# Swapping side chains on a nanobody against a RelE/StbE toxin

A tyrosine on one of the target's helices meets all three binding loops of the starting nanobody. It belongs to a RelE/StbE family addiction module toxin from Rickettsiales, at a site that also takes in a neighboring strand. All structures and binding effects here are computed, not measured, and may be mistaken.

Target: MVWKIEFTKSADKEFSKLTKDVKKAIYQYLIKNVSISPRNHGLQLKSVGIIKLWRYRVRDYRLICQIKDHEVTVLVIKIGKRDAVYKNLD

Starting nanobody: QVQLVESGGGVVQPGRSLRLSCAASGFLSPMHVMGWYRQAPGKQRELVASILNVDDSTNYADSVKGRFTISRDNSKNTMYLQMNSLKPEDTAVYYCAKRHVLDVSLEDFYWGQGTQVTVSS

The predicted pose of the binder on its target:
């Protein structure tokens, strides 16, 4: 089973500001690991209301994602360095 | 709903050029591939050129290498196909397509309506 990877508009905006090398590293991590087995990588964050979130680490960056089982999709909702990625996380 | 709108087709003489445009409504993810496909009457739809949104890497069919160039604008919501040194064999309906990088079957792609390119003397 292969999980599609999608980005919110805000996550795409954050992604677009990254250097080419970092973009490539994140892209490859998502394709090679997250799309294959999203729950066997990263860490489930504590529940925030109704939505359960997952965090992945790629170099100095963190990806906050929602795993959507019905759509077989992993939605990247936030990208940022270390502690900065957790600001305004609702 | 994703919508793709092609333009720029027409009738041209061999050796001339055309530029096709594809306007995409909605959001284009880094995980998306935009592409041009073509279909001549009685033939299967075939890839002409594609461009990966994440890094603008391109892929071309052997039959068009060196003659066609795919590109995107700065907003990355409009894609172009510059077609130089056109040949009668290039005559086809040209379709803009959008897909996720992990989609491999044509039925899973999003398609435009097509634009006719005719190369004849």
């Amino acid at each position: 089973m292969v999980w599609k990877i999608e980005f919110t508009k805000s996550a795409d905006k954050e992604f677009s500001k990254l250097t080419k090398d970092v973009k490539k590293a994140i892209y490859q991590y998502l394709i090679k690991n997250v799309s294959i087995s999203p729950r066997n990588h990263g860490l489930q964050l504590k529940s925030v209301g109704i939505i359960k979130l997952w965090r992945y680490r790629v170099r100095d960056y963190r990806l906050i994602c929602q795993i959507k089982d019905h759509e077989v999709t992993v939605l990247v909702i936030k990208i940022g360095k270390r502690d900065a990625v957790y600001k305004n996380l609702d | 709903q994703v919508q793709l709108v092609e333009s720029g087709g027409g009738v041209v003489q061999p050796g001339r050029s055309l530029r096709l445009s594809c306007a995409a409504s909605g959001f284009l993810s880094p995980m998306h591939v935009m592409g041009w496909y073509r279909q001549a009457p009685g033939k299967q739809r075939e890839l002409v050129a594609s461009i990966l949104n994440v890094d603008d890497s391109t892929n071309y069919a052997d039959s068009v290498k060196g003659r066609f160039t795919i590109s995107r604008d700065n907003s990355k919501n409009t894609m172009y196909l510059q077609m130089n040194s056109l040949k009668p064999e290039d005559t086809a309906v040209y379709y803009c397509a959008k897909r996720h990088v992990l989609d491999v079957s044509l039925e899973d792609f999003y398609w435009g309506q097509g634009t006719q390119v005719t190369v004849s003397s």

Each step alters the parent sequence, meaning the best design so far. Numbering is sequential along each chain, not an antibody scheme, and residues are the nanobody's unless marked as the target's.

## 1. S29V/H100L

Q: H100 in CDR3 rests against target K4 and hydrogen-bonds to the target's I5 backbone, while S29 in CDR1 grazes that strand. What does S29V/H100L do?

A: It ranks far worse, with no reliable binding pose. Leucine's side chain cannot make that hydrogen bond, which may contribute.

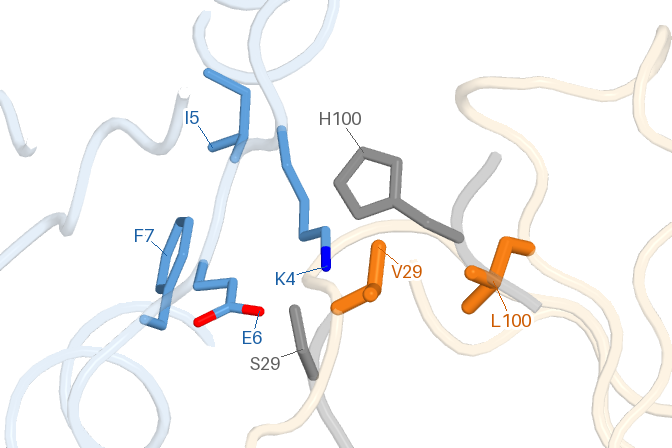
S29V/H100L beside target K4, I5, E6 and F7, with old side chains gray, new ones orange and target residues blue. These views use one predicted model apiece and draw its polar contacts as dashes; a bond that most other predictions lack is treated as absent in the text.

## 2. H32G/V101Y

Q: H32 in CDR1 brushes target E6, and V101 in CDR3 leans on the target's tyrosine, Y27. How does H32G/V101Y fare?

A: The predicted loss is large, and the nanobody's placement becomes uncertain. The added ring may crowd target Y27, or glycine may loosen CDR1.

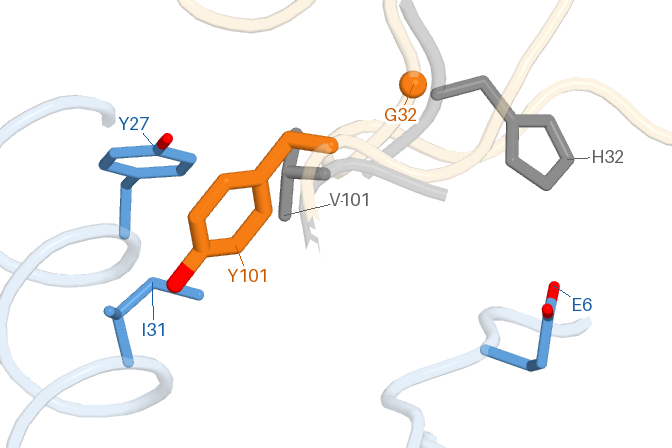
H32G/V101Y near target E6, Y27 and I31.

## 3. P30A/D55I

Q: P30 in CDR1 sits against target F7, D12 and F15, while D55 in CDR2 just reaches target K24. What about P30A/D55I?

A: The ranking hardly moves, so the parent sequence stays. A30 touches target F15, and I55 meets target K24 and Y27. Alanine also has the backbone NH that proline lacks, and its backbone hydrogen-bonds to target D12. These contacts bring no net predicted benefit.

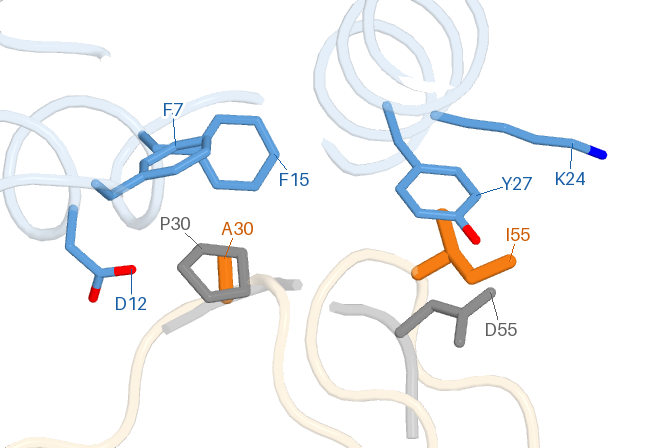
P30A/D55I with target F7, D12, F15, K24 and Y27.

## 4. M31L/L102F

Q: M31 in CDR1 nestles among target I5, F7, Y27 and I31, and L102 in CDR3 contacts target V2 and I31. What follows from M31L/L102F?

A: It is predicted to destabilize the complex severely, and no convincing pose emerges. Both positions remain hydrophobic, so shape is the likelier problem.

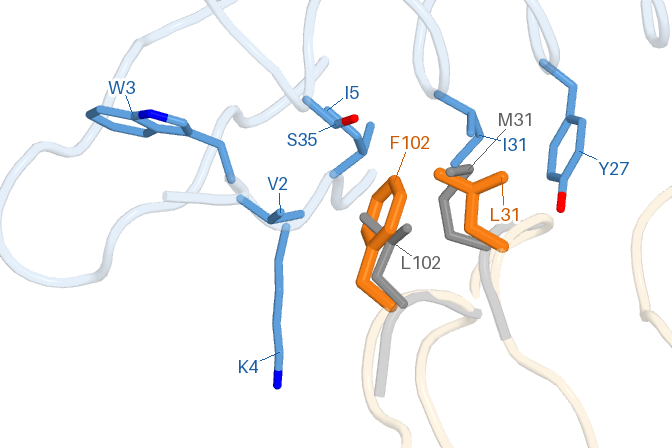
M31L/L102F overlaid on the parent pose, near target V2, I5, Y27 and I31.

## 5. L28F/V54T

Q: L28 in CDR1 skims target D12, while V54 in CDR2 presses on target F15 and Y27. Where does L28F/V54T rank?

A: Far worse, without a dependable pose. Threonine may bury an unpaired hydroxyl against the rings, or phenylalanine may disturb CDR1.

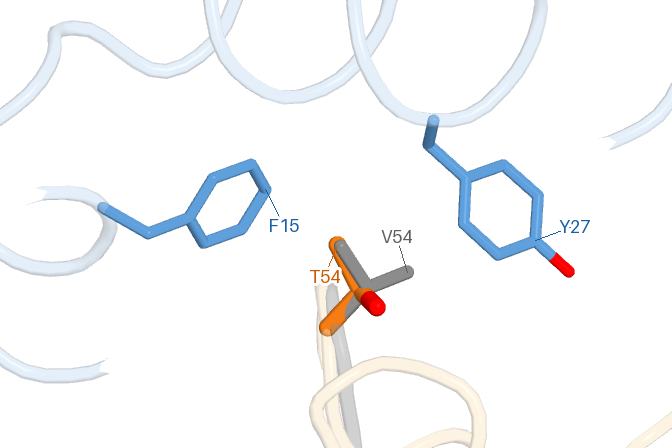
V54T overlaid on the parent pose, beside target F15 and Y27.

## 6. N53L/L102F

Q: N53 in CDR2 has no lasting target contact, whereas L102 touches target V2 and I31. What happens with N53L/L102F?

A: The variant is much less likely to bind, by the model, and its pose is unresolved. A second loss involving F102 suggests the ring fits poorly, though neither step isolates it.

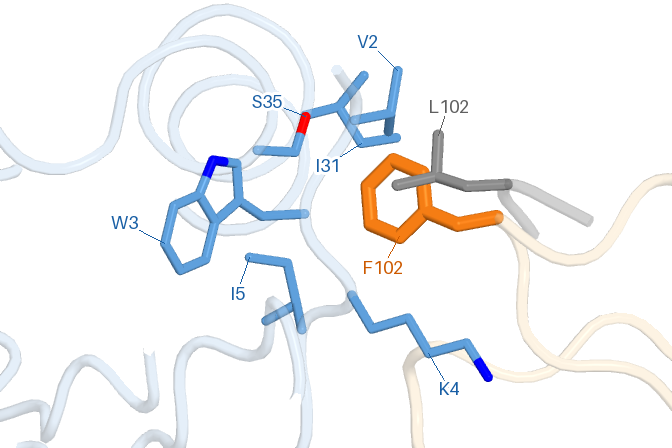
L102F near target V2, W3, I5 and I31.

## 7. F27Y/D103F

Q: F27 in CDR1 lies against target F7, K9 and D12, and D103 in CDR3 forms a salt bridge with target K4. What does F27Y/D103F change?

A: It ranks about level and is not kept. The new tyrosine hydrogen-bonds to target D12, and F103 rests on target K4. Either the salt bridge matters little or these contacts compensate.

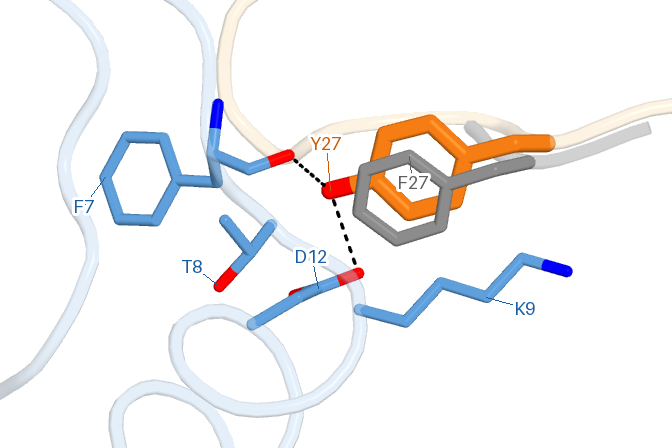
F27Y beside target F7, T8, K9 and D12.

## 8. F27V/L28Q

Q: F27 covers target F7, K9 and D12, the last of which L28 grazes. How does F27V/L28Q compare?

A: It is predicted to diminish binding, and leaves no trustworthy pose. Valine may be too short to cover the same surface.

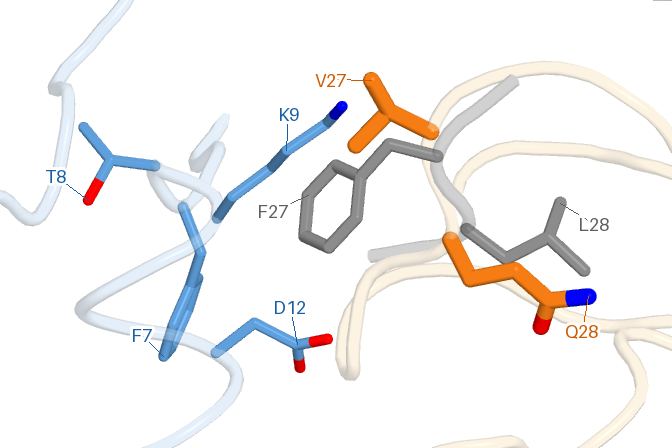
F27V/L28Q near target F7, K9 and D12.

## 9. V54A/L102Q

Q: V54 meets target F15 and Y27, and L102 meets target V2 and I31. What comes of V54A/L102Q?

A: A large predicted gain makes this the new parent sequence. Q102 hydrogen-bonds to the backbone of target W3 and I5 while touching target K4 and I31. A54 still reaches both rings, although F27 loses target F7.

Glutamine's amide can both donate and accept hydrogen bonds, which probably suits an exposed strand edge. Alanine may also fit the aromatic patch more comfortably, so neither swap gets sole credit.

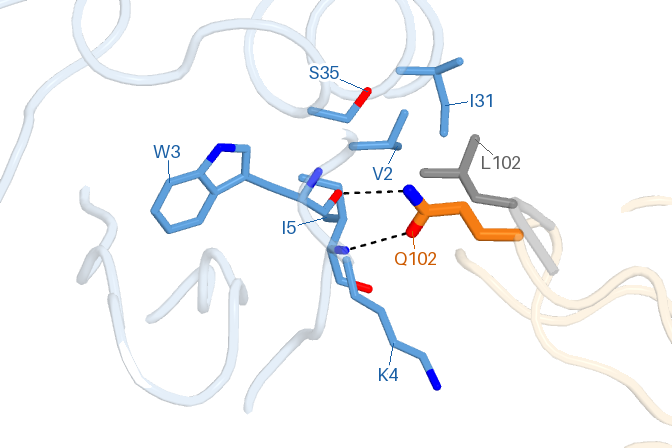
L102Q with target W3, K4, I5 and I31.

## 10. P30A/V101T

Q: P30 contacts target F7, D12 and F15, and V101 rests on target Y27. What is the effect of P30A/V101T?

A: It is predicted to boost binding, and both swaps join the parent sequence. A30 keeps target F7 and F15 and hydrogen-bonds through its backbone to target D12. T101 stays against target Y27 and hydrogen-bonds to it, while the D103 salt bridge disappears.

Threonine is close to valine in shape, so it plausibly adds a bond without crowding. P30A brought no gain alongside D55I, leaving its own share uncertain.

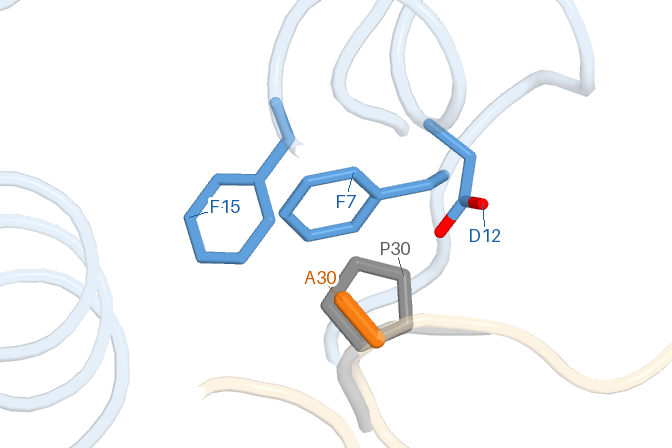
P30A beside target F7, D12 and F15.

## 11. H100W/T101W

Q: H100 hydrogen-bonds to the target's I5 backbone, and T101 to target Y27. How does H100W/T101W do?

A: It ranks far worse, with no settled pose. Adjacent tryptophans probably overfill the space and disrupt those bonds.

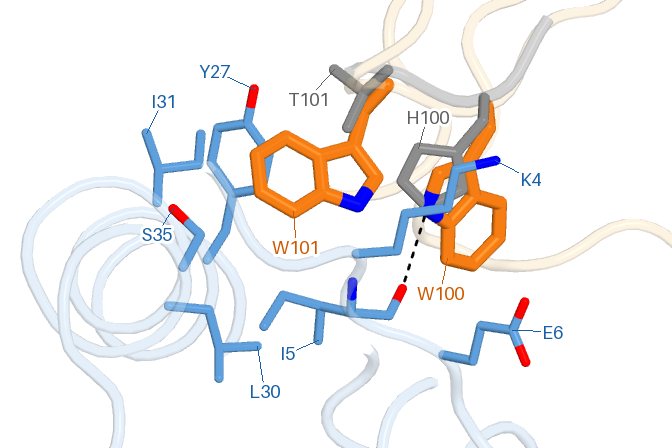
H100W/T101W near target K4, I5, Y27 and I31.

## 12. M31F/H100W

Q: M31 sits among target I5, F7, Y27 and I31, with H100 along target K4 and I5. What about M31F/H100W?

A: Predicted binding drops sharply, and the pose is uncertain. A rigid ring may not fit where flexible methionine does, though tryptophan could also be responsible.

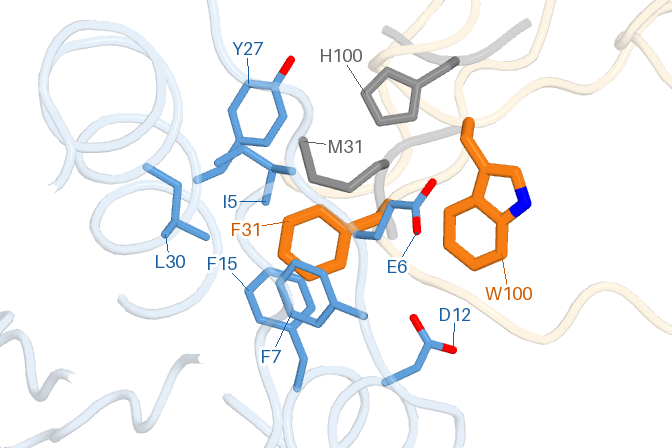
M31F/H100W with target I5, F7, F15 and Y27.

## 13. L28F/D55A

Q: L28 lightly touches target D12, as D55 does target K20 and K24. Where does L28F/D55A land?

A: Far below the parent sequence. F28 still only grazes target D12, and A55 makes no consistent contact. These small changes do not explain the predicted loss.

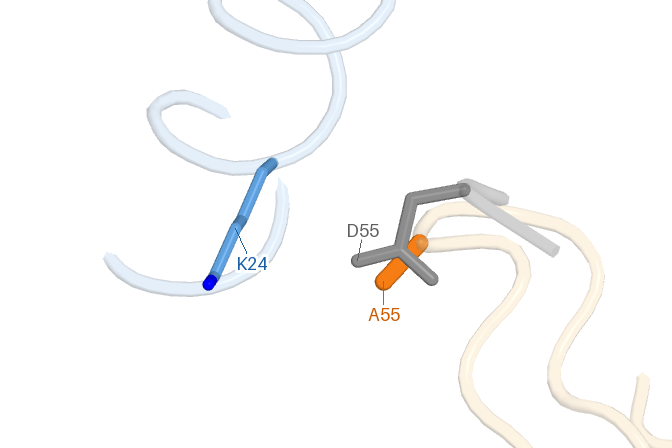
D55A near target K24.

## 14. A54V/Q102F

Q: A54 touches target F15 and Y27, while Q102 bonds to the backbone of target W3 and I5. What does A54V/Q102F do?

A: It is predicted to destabilize the complex greatly, and yields no credible pose. Phenylalanine cannot replace the amide's hydrogen bonds, and valine may add crowding.

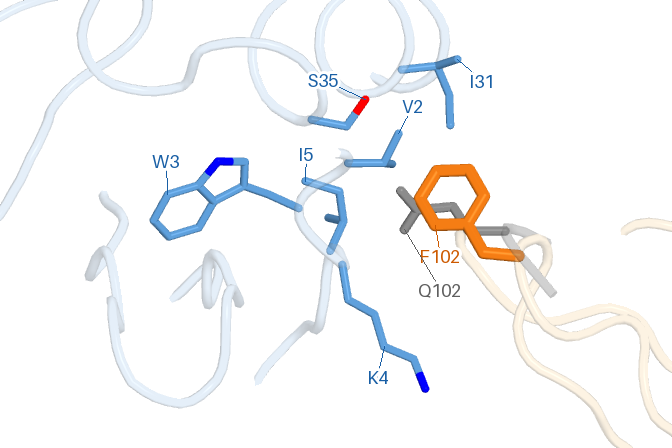
Q102F beside target W3, K4, I5 and I31.

## 15. S29N/L52F

Q: S29 now brushes target D12, and L52 in CDR2 leans on target Y27. How does S29N/L52F fare?

A: It ranks much worse. N29 presses on target D12 and F52 keeps target Y27, but the nanobody shifts, perhaps to accommodate the larger side chains.

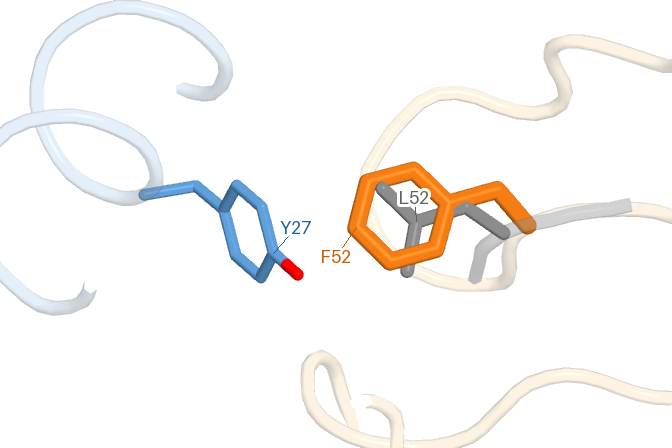
L52F beside target Y27.

## 16. F27A/H100Y

Q: F27 lies on target K9 and D12, and H100 engages target K4 and I5. What follows from F27A/H100Y?

A: A large predicted loss. Y100 preserves the backbone bond and S29 gains a hydrogen bond to target D12, but A27 has no stable contact and M31 loses target I31. The lost packing probably outweighs the added bond.

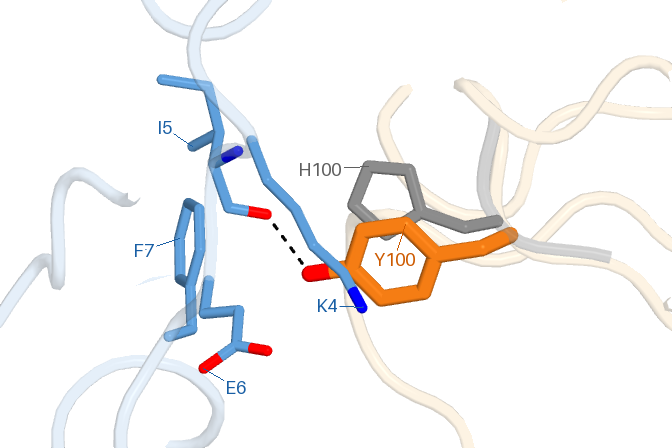
H100Y with target K4, I5, E6 and F7.

## 17. A30P/A54V

Q: A30 bonds through its backbone to target D12, and A54 meets target F15 and Y27. What happens with A30P/A54V?

A: Binding becomes far less likely, by the model. Both restored residues contact the target, with V54 also reaching target K23, but the backbone bond is gone. That loss, valine's bulk or both may be the cause.

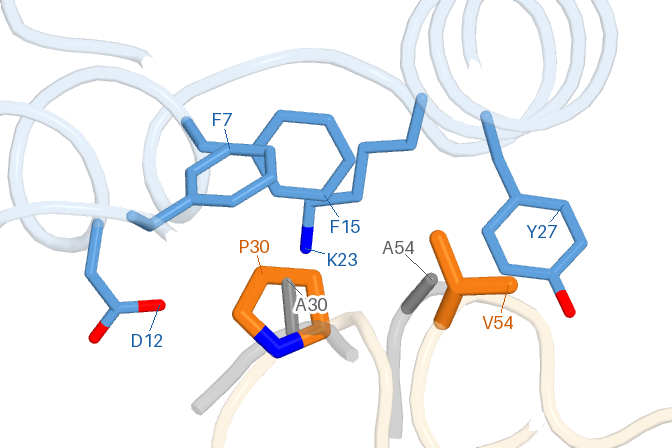
A30P/A54V near target F7, D12, F15, K23 and Y27.

## 18. A54V/Q102L

Q: A54 sits on target F15 and Y27, and Q102 bonds to target W3 and I5. How does A54V/Q102L compare?

A: It is predicted to diminish binding steeply. V54 keeps both rings, and L102 touches target V2 and I31 without the backbone bonds. A30 loses target F7, and L52 and T101 lose their packing against target Y27. The returning D103 salt bridge and a new F27 contact with target T8 apparently cannot compensate.

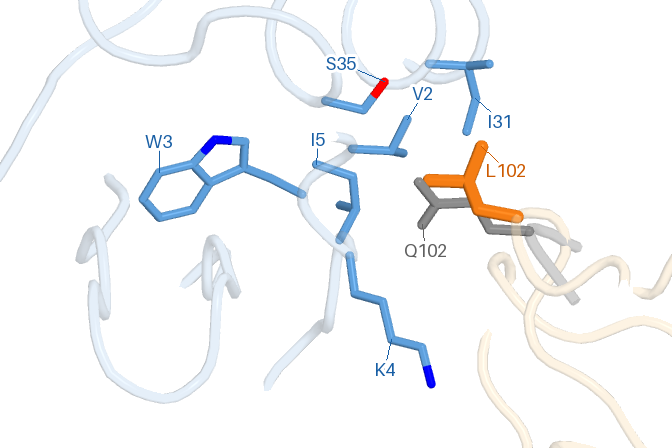
Q102L beside target V2, W3, I5 and I31.

## 19. H100W/Q102V

Q: H100 and Q102 both hydrogen-bond to the target's backbone at I5, and Q102 also at target W3. What does H100W/Q102V bring?

A: It ranks far worse, with no clear pose. Valine lacks the bonding amide, and tryptophan may crowd the strand.

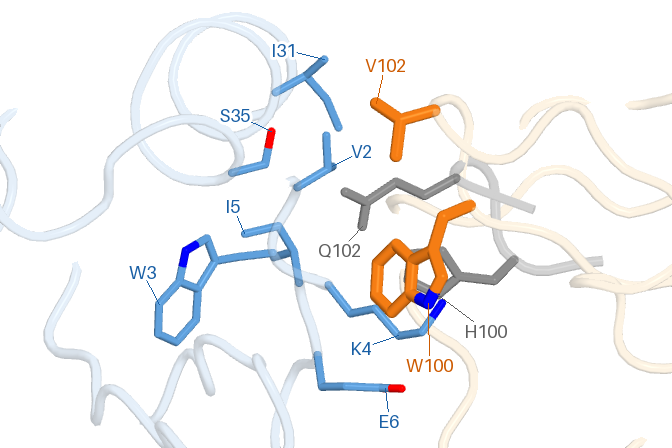
H100W/Q102V near target W3, K4, I5 and I31.

## What this target wants

The best design carries P30A/V54A/V101T/L102Q from steps 9 and 10. It ranks far better than the start, and its interface is predicted with confidence.

Final nanobody: QVQLVESGGGVVQPGRSLRLSCAASGFLSAMHVMGWYRQAPGKQRELVASILNADDSTNYADSVKGRFTISRDNSKNTMYLQMNSLKPEDTAVYYCAKRHTQDVSLEDFYWGQGTQVTVSS

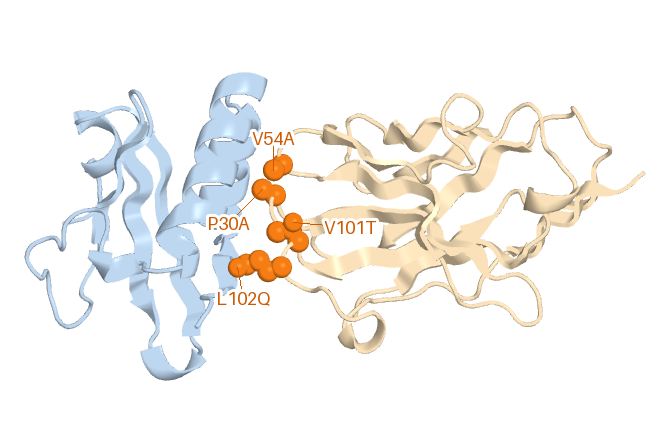
The final complex, with the target pale blue, the nanobody pale orange and the swapped side chains as orange spheres.

The predictions favor a compact hydrophobic center bordered by hydrogen bonds. Flexible M31 fits among target I5, F7, Y27 and I31, with L52 on target Y27 and small A54 against target F15 and Y27. At position 27 of the nanobody, an aromatic ring appears to suit the surface around target D12.

Around that center, they favor H100 and the Q102 amide bonding to the target's backbone, a small hydroxyl side chain at 101 for target Y27, and alanine at 30 with its backbone free to reach target D12. The D103 salt bridge looks dispensable.

They disfavor large rings at 28, 31, 52, 101 and 102, replacing H100, shrinking F27, and restoring valine at 54. Every swap came paired with another, so these preferences for single positions remain inferences.